# Nanobody variants against CcmA

The target is CcmA, a bacterial protein involved in cell shape determination.

Target sequence: MFNKDEKIKIKDAETIIGPSVKVKGEFNGQGDIIIEGIFEGTLKTANALYVGDKAKVKADIEAKDARVGGEIIGNLKLRGYLEIGPVAKIFGDIEATSLSVAQGAIINGDIKMSHEKQPAAKNGKADETNE

Starting nanobody, numbered sequentially along the chain: EVQLVESGGGLVQPGGSLTLSCAASGFRFYLYSMAWYRQAPGKKRELVAGINSFGVTKYMDSVKGRFTISRDNAKNSVYLQMNSLRAEDTAVYYCAAAPFLFSRPLYWGQGTLVTVSS

A model of the two together, with the target as the first chain:
Amino acid sequence: MFNKDEKIKIKDAETIIGPSVKVKGEFNGQGDIIIEGIFEGTLKTANALYVGDKAKVKADIEAKDARVGGEIIGNLKLRGYLEIGPVAKIFGDIEATSLSVAQGAIINGDIKMSHEKQPAAKNGKADETNE
Amino acid sequence: EVQLVESGGGLVQPGGSLTLSCAASGFRFYLYSMAWYRQAPGKKRELVAGINSFGVTKYMDSVKGRFTISRDNAKNSVYLQMNSLRAEDTAVYYCAAAPFLFSRPLYWGQGTLVTVSS
């Protein structure tokens, strides 16, 4: 009859892996993913990934944007922004369009930055677009 | 329901100081970047200062050294300390929230007026 595991179509749903949880496998989602515990495998989402300060992720990662406070071993392929906190450790290659790195972070790997239109901030006289 | 409520605006003399506050509710504040924007009459709204979830800040050039953005995640609040105020700082100041520091804001407050005049 009903066997469970019937995944409700959760577009933009928030997925949270708590600090005492260890997951191994392949995760594909559409919404934000928050990892406060341990994850190994492959991690994909259409939206944002948040890696907590004490989280440990050993995975190849694909997402739109990411905030990384903890440890990642593996490659990050992002279509948008990456924010890296002061205690973060990333061992692997990074692809993103914009990068913010707090003092103290450790990044060991290649960084490739995709080109994209800048916001309207005045950080150089590239153009005068307001957006 | 997301709410950003600014306070602390008012009339101040040139050279004076003000502290703006923004109380946030209805979202996971500690994960968001917060920002102050301002809009003077006849001008476009512009970013004044931003702070990401890790405390990394950025400022527009004309306010560097005079303004300080800070946040208190325990109180779900963001602040703008404005020192050495000038007439050109007169504007409505808006609190804004975005997922990341360089993202366009998703949420806006209603604004608080700051007038710098003798």

All structures and binding effects described here are computed predictions, not measurements.

## Step 1: Y30D and F100T

Versus the starting design, the Y30D/F100T variant is predicted to bind better. The start has no reliable placement on CcmA, whereas the variant settles with T100, in CDR3, against target Y81 and E83. D30, in CDR1, makes no lasting contact. The small, polar threonine may fit beside these strand residues better than a phenyl ring, but the gain cannot be assigned to either mutation alone. Both are carried forward, and this variant becomes the current lead.

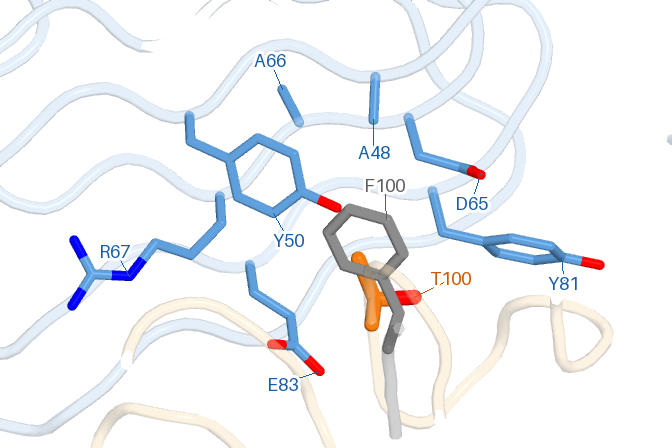
F100T is shown with the old side chain in gray, the new one in orange and target residues, including Y81 and E83, in blue. The close-ups each come from a single predicted structure, whose polar contacts are dashed; the text counts only contacts that most of the models share.

## Step 2: P99Y and S103H

For the P99Y/S103H variant, predicted affinity falls sharply relative to the current lead. In the lead's CDR3, P99 rests on target A48 and Y50, and S103 hydrogen-bonds to target D65. The variant has no dependable binding mode. Larger rings may crowd these sites, and losing proline may also loosen the loop. Neither mutation is kept.

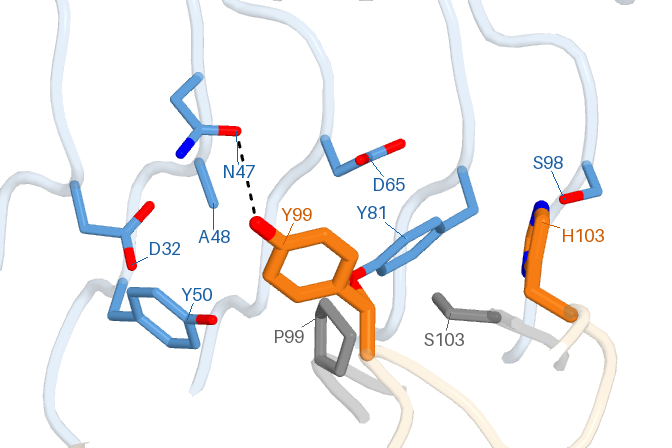
P99Y and S103H are shown with target A48, Y50, D65 and Y81.

## Step 3: T100F and F102G

T100F with F102G is computed to be unfavorable for binding. In the current lead, T100 and F102 both lean on target Y81, and T100 also meets target E83. The variant cannot be placed with confidence. It restores bulk at one position and removes the side chain at the other, and either change could spoil the fit around that tyrosine. The lead is unchanged.

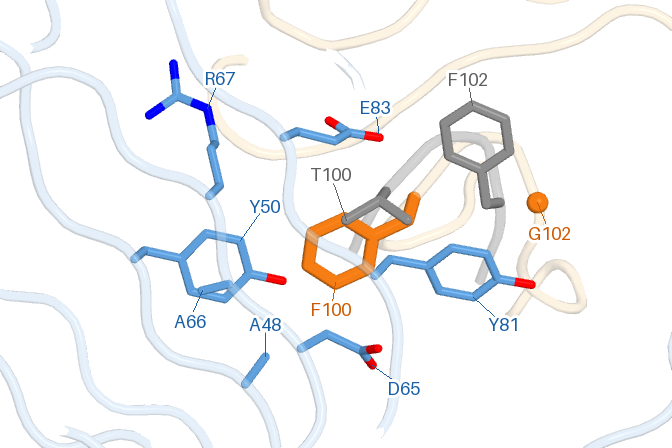
T100F and F102G appear with target R67, Y81 and E83.

## Step 4: S53A and T100F

In the S53A/T100F variant, the modelled association with the target is much weaker than in the current lead. Alanine lacks the hydroxyl with which S53, in CDR2, can hydrogen-bond to target R67, and phenylalanine again replaces the threonine lying against target Y81 and E83. No well-defined complex emerges. A lost polar contact, crowding or both could be responsible, and the pair is dropped.

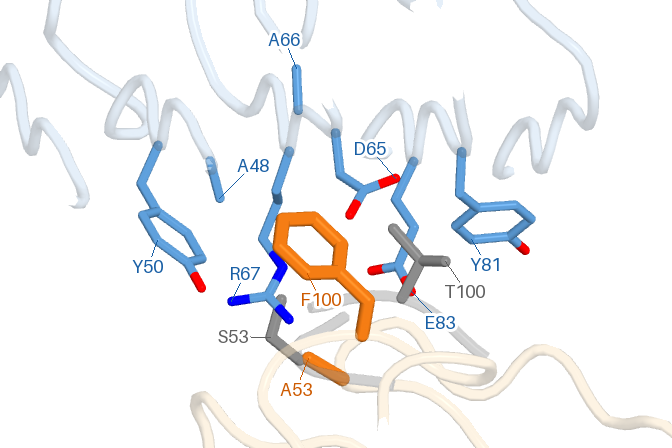
S53A and T100F are drawn with target Y50, R67, Y81 and E83.

## Step 5: R28Q and N52D

Modelling suggests that, with R28Q and N52D, the binder loses much of its affinity. In the current lead, R28 of CDR1 lies along target I34 and forms a salt bridge with target E36, while N52 of CDR2 sits against target E83 and hydrogen-bonds to it. The variant's position on the target is uncertain. Glutamine cannot form the salt bridge, and aspartate would put a negative charge beside a glutamate, so either could contribute. Neither is retained.

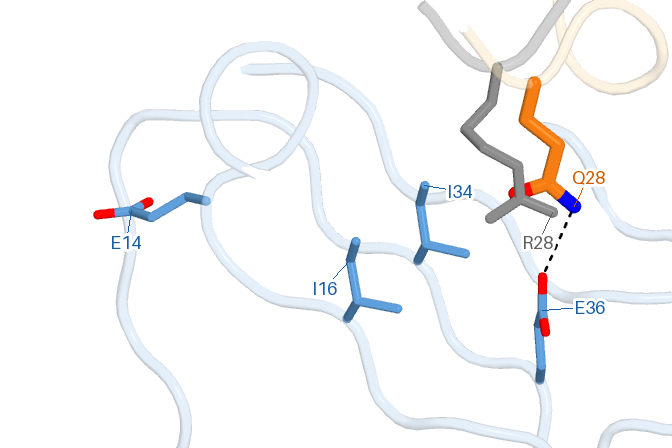
R28Q is shown with target E14, I16, I34 and E36.

## Step 6: R28I

Versus the current lead, R28I is predicted to bind far worse. Isoleucine could in principle preserve a nonpolar contact with target I34, but it has neither the reach nor the charge to pair with target E36, and the variant finds no reliable placement. This single mutation isolates the importance of binder R28, probably through its salt bridge. The arginine stays.

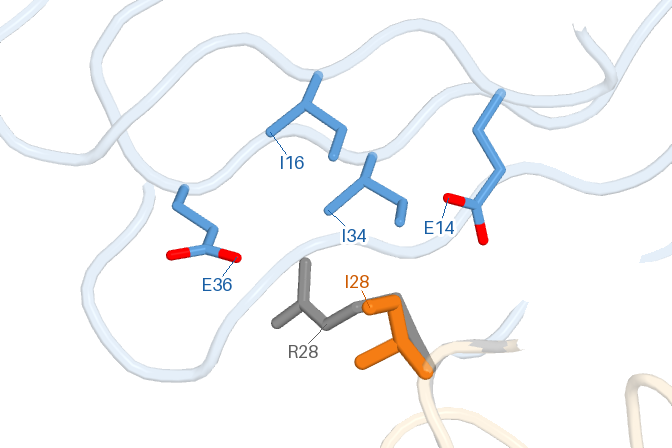
R28I, overlaid on the current lead's pose, is shown with target I16, I34 and E36.

## Step 7: S53A and F102D

For the S53A/F102D variant, computed affinity drops far below that of the current lead. The lead's S53 hydrogen-bonds to target R67, and its F102 lies against target Y81. The variant has no settled orientation. A short, charged aspartate is probably a poor substitute for a phenyl ring beside tyrosine, although its effect cannot be separated from the loss of the serine hydroxyl. Both mutations are set aside.

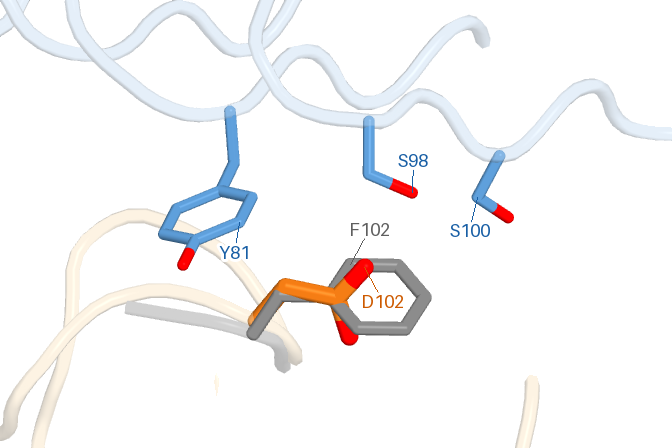
F102D, superimposed on the current lead's pose, appears with target Y81, S98 and S100.

## Step 8: L101K

L101K is predicted to be strongly unfavorable for binding. In the current lead, L101 of CDR3 hydrogen-bonds to target E83 through its backbone, whereas the lysine variant yields no convincing complex. Lysine has the same backbone groups, so this contact does not explain the loss. An effect on loop shape is one possibility. Leucine is retained.

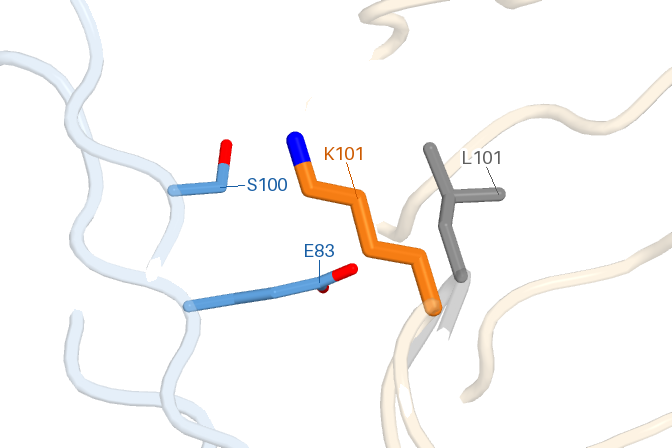
L101K, laid onto the current lead's pose, is drawn with target E83 and S100.

## Step 9: R28H and S53L

In the R28H/S53L variant, binding is expected to be much weaker than in the current lead. The lead uses R28 to engage target I34 and E36, and S53 to hydrogen-bond to target R67. The variant cannot be positioned reliably. Histidine is shorter than arginine and mostly neutral, while leucine is bulky and nonpolar, so both polar interactions are plausibly lost. The lead stands.

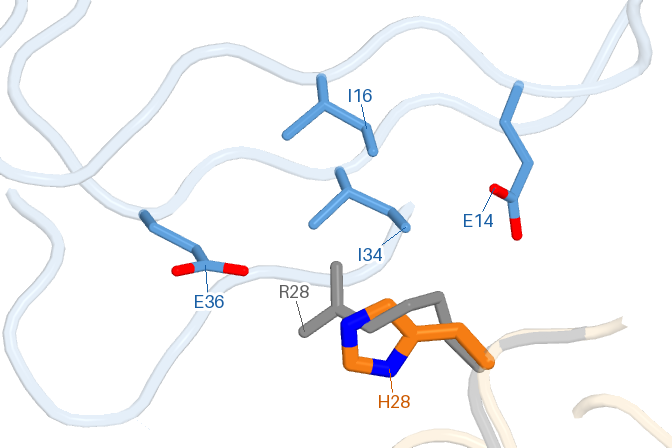
R28H is overlaid on the current lead's pose beside target E14, I34 and E36.

## Step 10: R28F

Modelling suggests that R28F costs the binder a large part of its affinity. Where the lead's arginine contacts target I34 and pairs with target E36, the variant shows no trustworthy binding mode. An aromatic ring thus fails to replace arginine, as isoleucine does, which supports the inference that this site needs positive charge as well as nonpolar contact. The mutation is not kept.

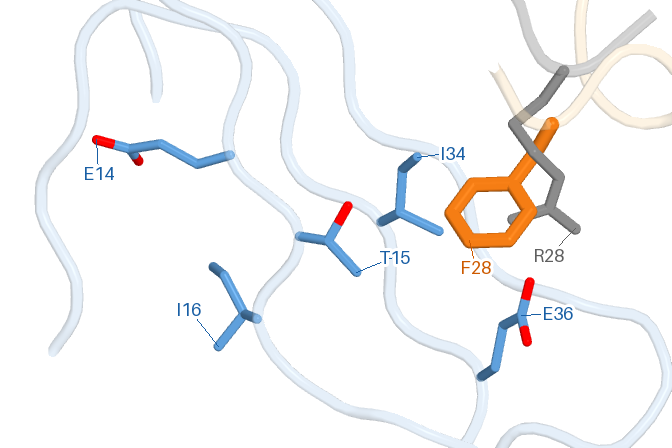
R28F is shown among target E14, T15, I16, I34 and E36.

## Step 11: R28N and F54R

Versus the current lead, the R28N/F54R variant is predicted to bind far worse. The lead's F54, in CDR2, covers a patch formed by target R67, G69, E83, I84, G85 and P86. The glycines and proline there likely suit a flat, nonpolar ring better than a flexible, charged arginine. R28N also gives up the salt bridge to target E36, so the share due to F54R is unknown. The variant lacks a defined placement and is dropped.

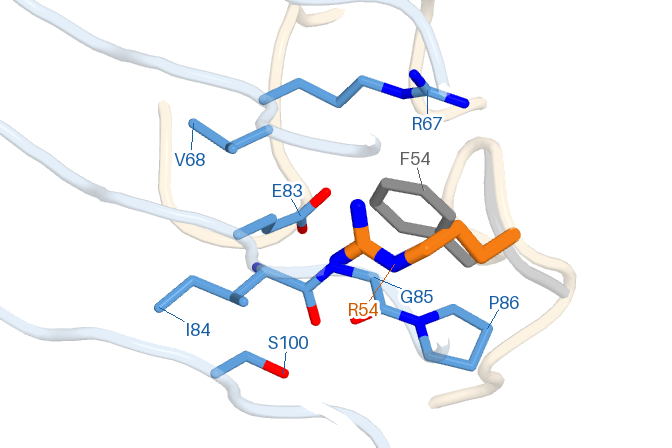
F54R, placed on the current lead's pose, appears with target R67, E83, I84, G85 and P86.

## Step 12: S53A and P99F

For the S53A/P99F variant, predicted affinity falls steeply relative to the current lead. The mutations remove the serine that bonds to target R67 and the proline that sits on target A48 and Y50, and no reliable complex results. As in step 2, an aromatic residue at binder position 99 may be too large, but both steps include a second mutation. The lead is unchanged.

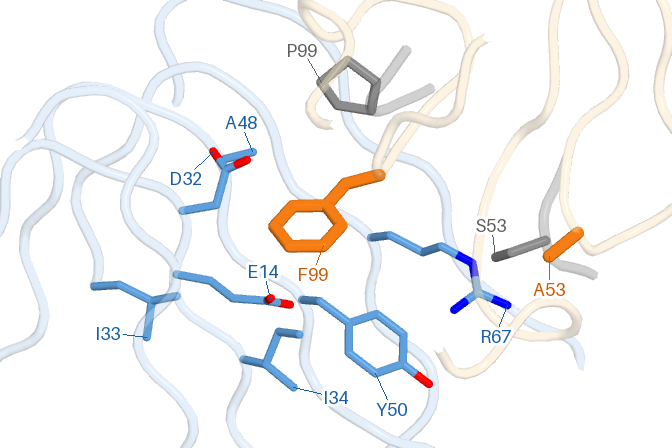
P99F and S53A are drawn with target I34, A48, Y50 and R67.

## Step 13: Y32F and F54L

Y32F with F54L is computed to be highly unfavorable for binding. In the current lead, Y32 of CDR1 rests on target Y50, and F54 spans target R67, G69 and E83 through P86. Although both replacements are fairly conservative, the variant's placement is unresolved. Leucine may cover that broad patch less well than a ring, but the effect of removing the tyrosine hydroxyl is not separated out. Neither mutation is carried forward.

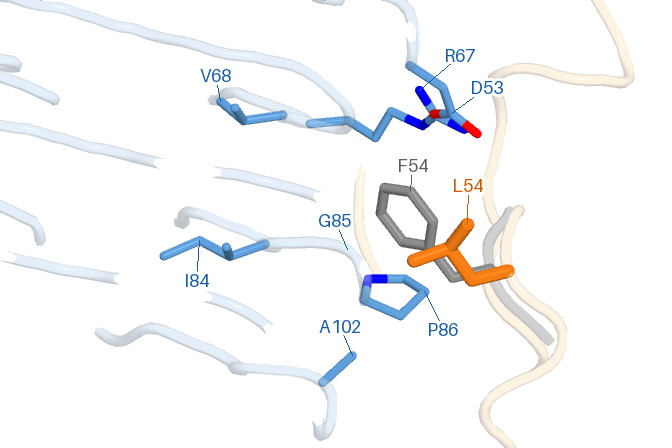
F54L, overlaid on the current lead's pose, is shown with target R67, I84, G85 and P86.

## Step 14: R28G and F102M

In the R28G/F102M variant, modelled binding is far weaker than in the current lead. Glycine removes the whole side chain that meets target I34 and E36, and methionine replaces the ring against target Y81. No dependable orientation is found. Given steps 6 and 10, losing R28 may be enough to account for the result, which therefore says little about methionine. Both mutations are discarded.

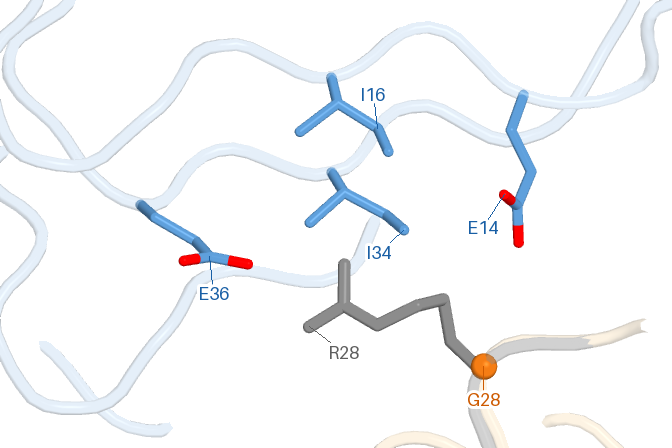
R28G is superimposed on the current lead's pose near target I16, I34 and E36.

## Step 15: Y32F and S33I

Modelling suggests that, with Y32F and S33I, the binder suffers a large loss of affinity. The lead's Y32 lies against target Y50, and its S33 only grazes target E83. The variant has no clear position on CcmA. A branched, nonpolar isoleucine might disturb the polar contacts around that glutamate. However, Y32F also appears in step 13 and cannot be excluded as a cause. The lead is retained.

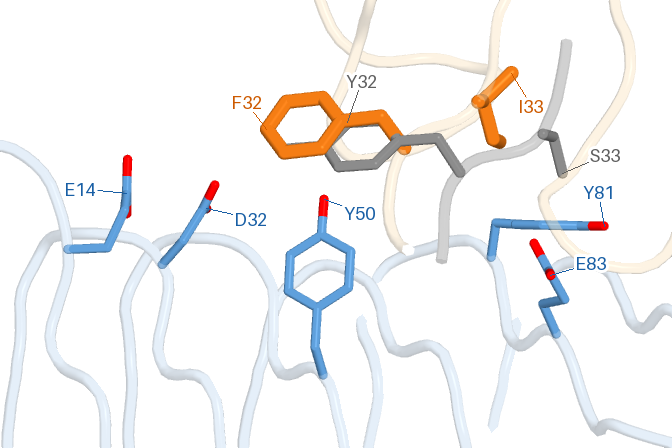
Y32F and S33I appear with target D32, Y50, Y81 and E83.

## Step 16: L106D

Versus the current lead, L106D is predicted to bind far better. L106, in CDR3, has no persistent contact with CcmA, while the new aspartate lies close to target D32. Two negative charges would ordinarily repel, so this contact does not explain the gain. In the variant, binder Y32 also hydrogen-bonds to target K11 and D32, which may point to an indirect adjustment of the interface. L106D joins Y30D and F100T in the current lead.

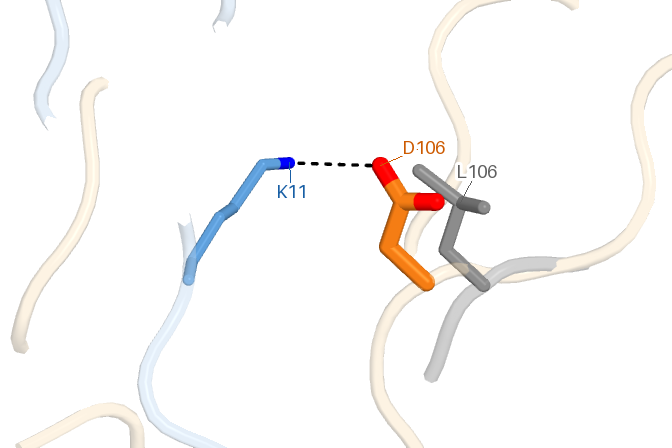
L106D is shown with target K11.

## Step 17: D30H and F102L

For the D30H/F102L variant, computed affinity falls sharply relative to the current lead. The lead's D30 just brushes target R67, and its F102 rests on target Y81. The variant cannot be placed reliably. Histidine removes a negative charge near the arginine, and leucine removes an aromatic partner for the tyrosine, so either may matter. Neither is kept.

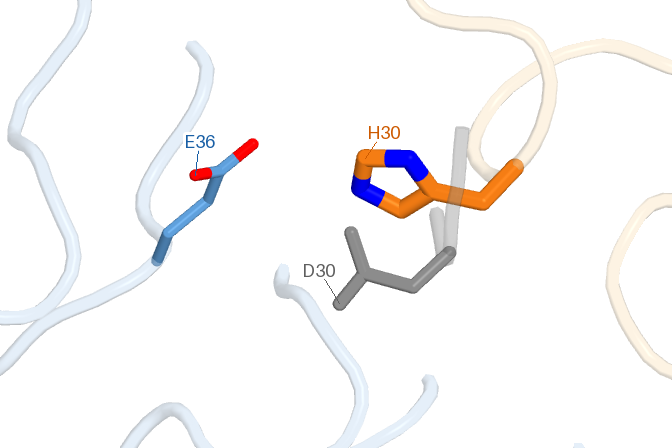
D30H is drawn with target E36.

## Step 18: L31Y and Y32L

L31Y with Y32L is predicted to be favorable for binding. In the current lead, L31 contacts target I34, Y50 and R67. Y31 keeps these contacts, extends to target E36 and G52, and hydrogen-bonds to that glutamate. Meanwhile, binder position 32 loses its hydrogen bonds to target K11 and D32, and the new leucine only skims target Y50.

The longer, hydroxyl-bearing side chain at position 31 plausibly outweighs these losses, but the mutations come together and the binder shifts on the target, so neither can be credited alone. Both enter the current lead.

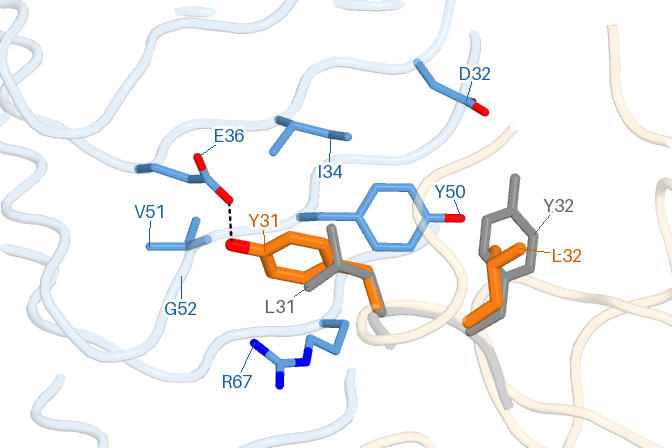
L31Y and Y32L are shown with target D32, I34, E36, Y50, G52 and R67.

## Y30D, L31Y, Y32L, F100T and L106D combined

The best design in the series carries the mutations from steps 1, 16 and 18. It is predicted to bind far better than the start, and its interface is modelled with confidence.

Final sequence: EVQLVESGGGLVQPGGSLTLSCAASGFRFDYLSMAWYRQAPGKKRELVAGINSFGVTKYMDSVKGRFTISRDNAKNSVYLQMNSLRAEDTAVYYCAAAPTLFSRPDYWGQGTLVTVSS

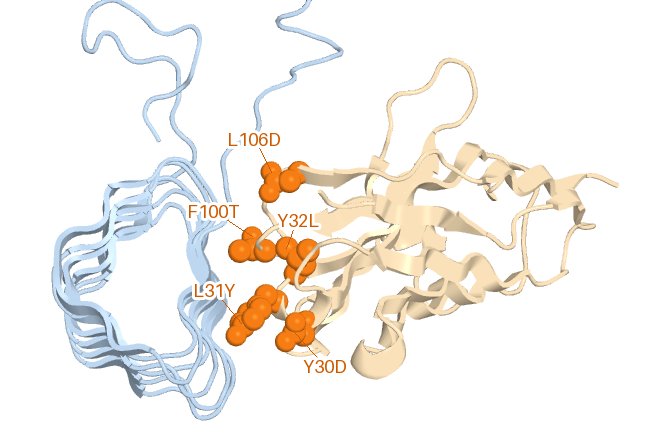
The whole final complex shows CcmA in pale blue and the nanobody in pale orange, with side chains that differ from the start as orange spheres.

## What the predictions favor against CcmA

In CDR1, the predictions favor side chains that combine nonpolar contact at target I34 with a polar group that reaches target E36. Arginine at binder position 28 has the firmest support: every variant that replaces it fares far worse, including the isolated hydrophobic mutations. Tyrosine at 31 engages the same site and target Y50, and is favored together with leucine at 32.

In CDR2, the favored design has a neutral hydrogen-bonding residue, N52, at target E83 and a small hydroxyl residue, S53, at target R67. Its aromatic F54 covers the patch around target G69, G85 and P86. These preferences rest on modelled contacts and paired mutations, so their individual weights are uncertain.

In CDR3, the predictions favor compact residues against the target's strands, with P99 on target A48, Y50 and D65 and T100 on target Y81 and E83. The backbone of L101 bonds to target E83, the ring of F102 meets target Y81, and S103 bonds to target D65. Aspartate at 106 is strongly preferred to leucine, for reasons its own contact leaves unclear.

The changes to avoid, on these predictions, are replacing binder R28 and placing lysine at 101. With less certainty, they include added bulk at 33, 53, 99, 100 or 103, a negative charge at 52, and loss of the hydroxyl at 53 or the rings at 54 and 102. Charge matching alone is an incomplete guide, since the favored design holds D106 near target D32 and R104 near target K64.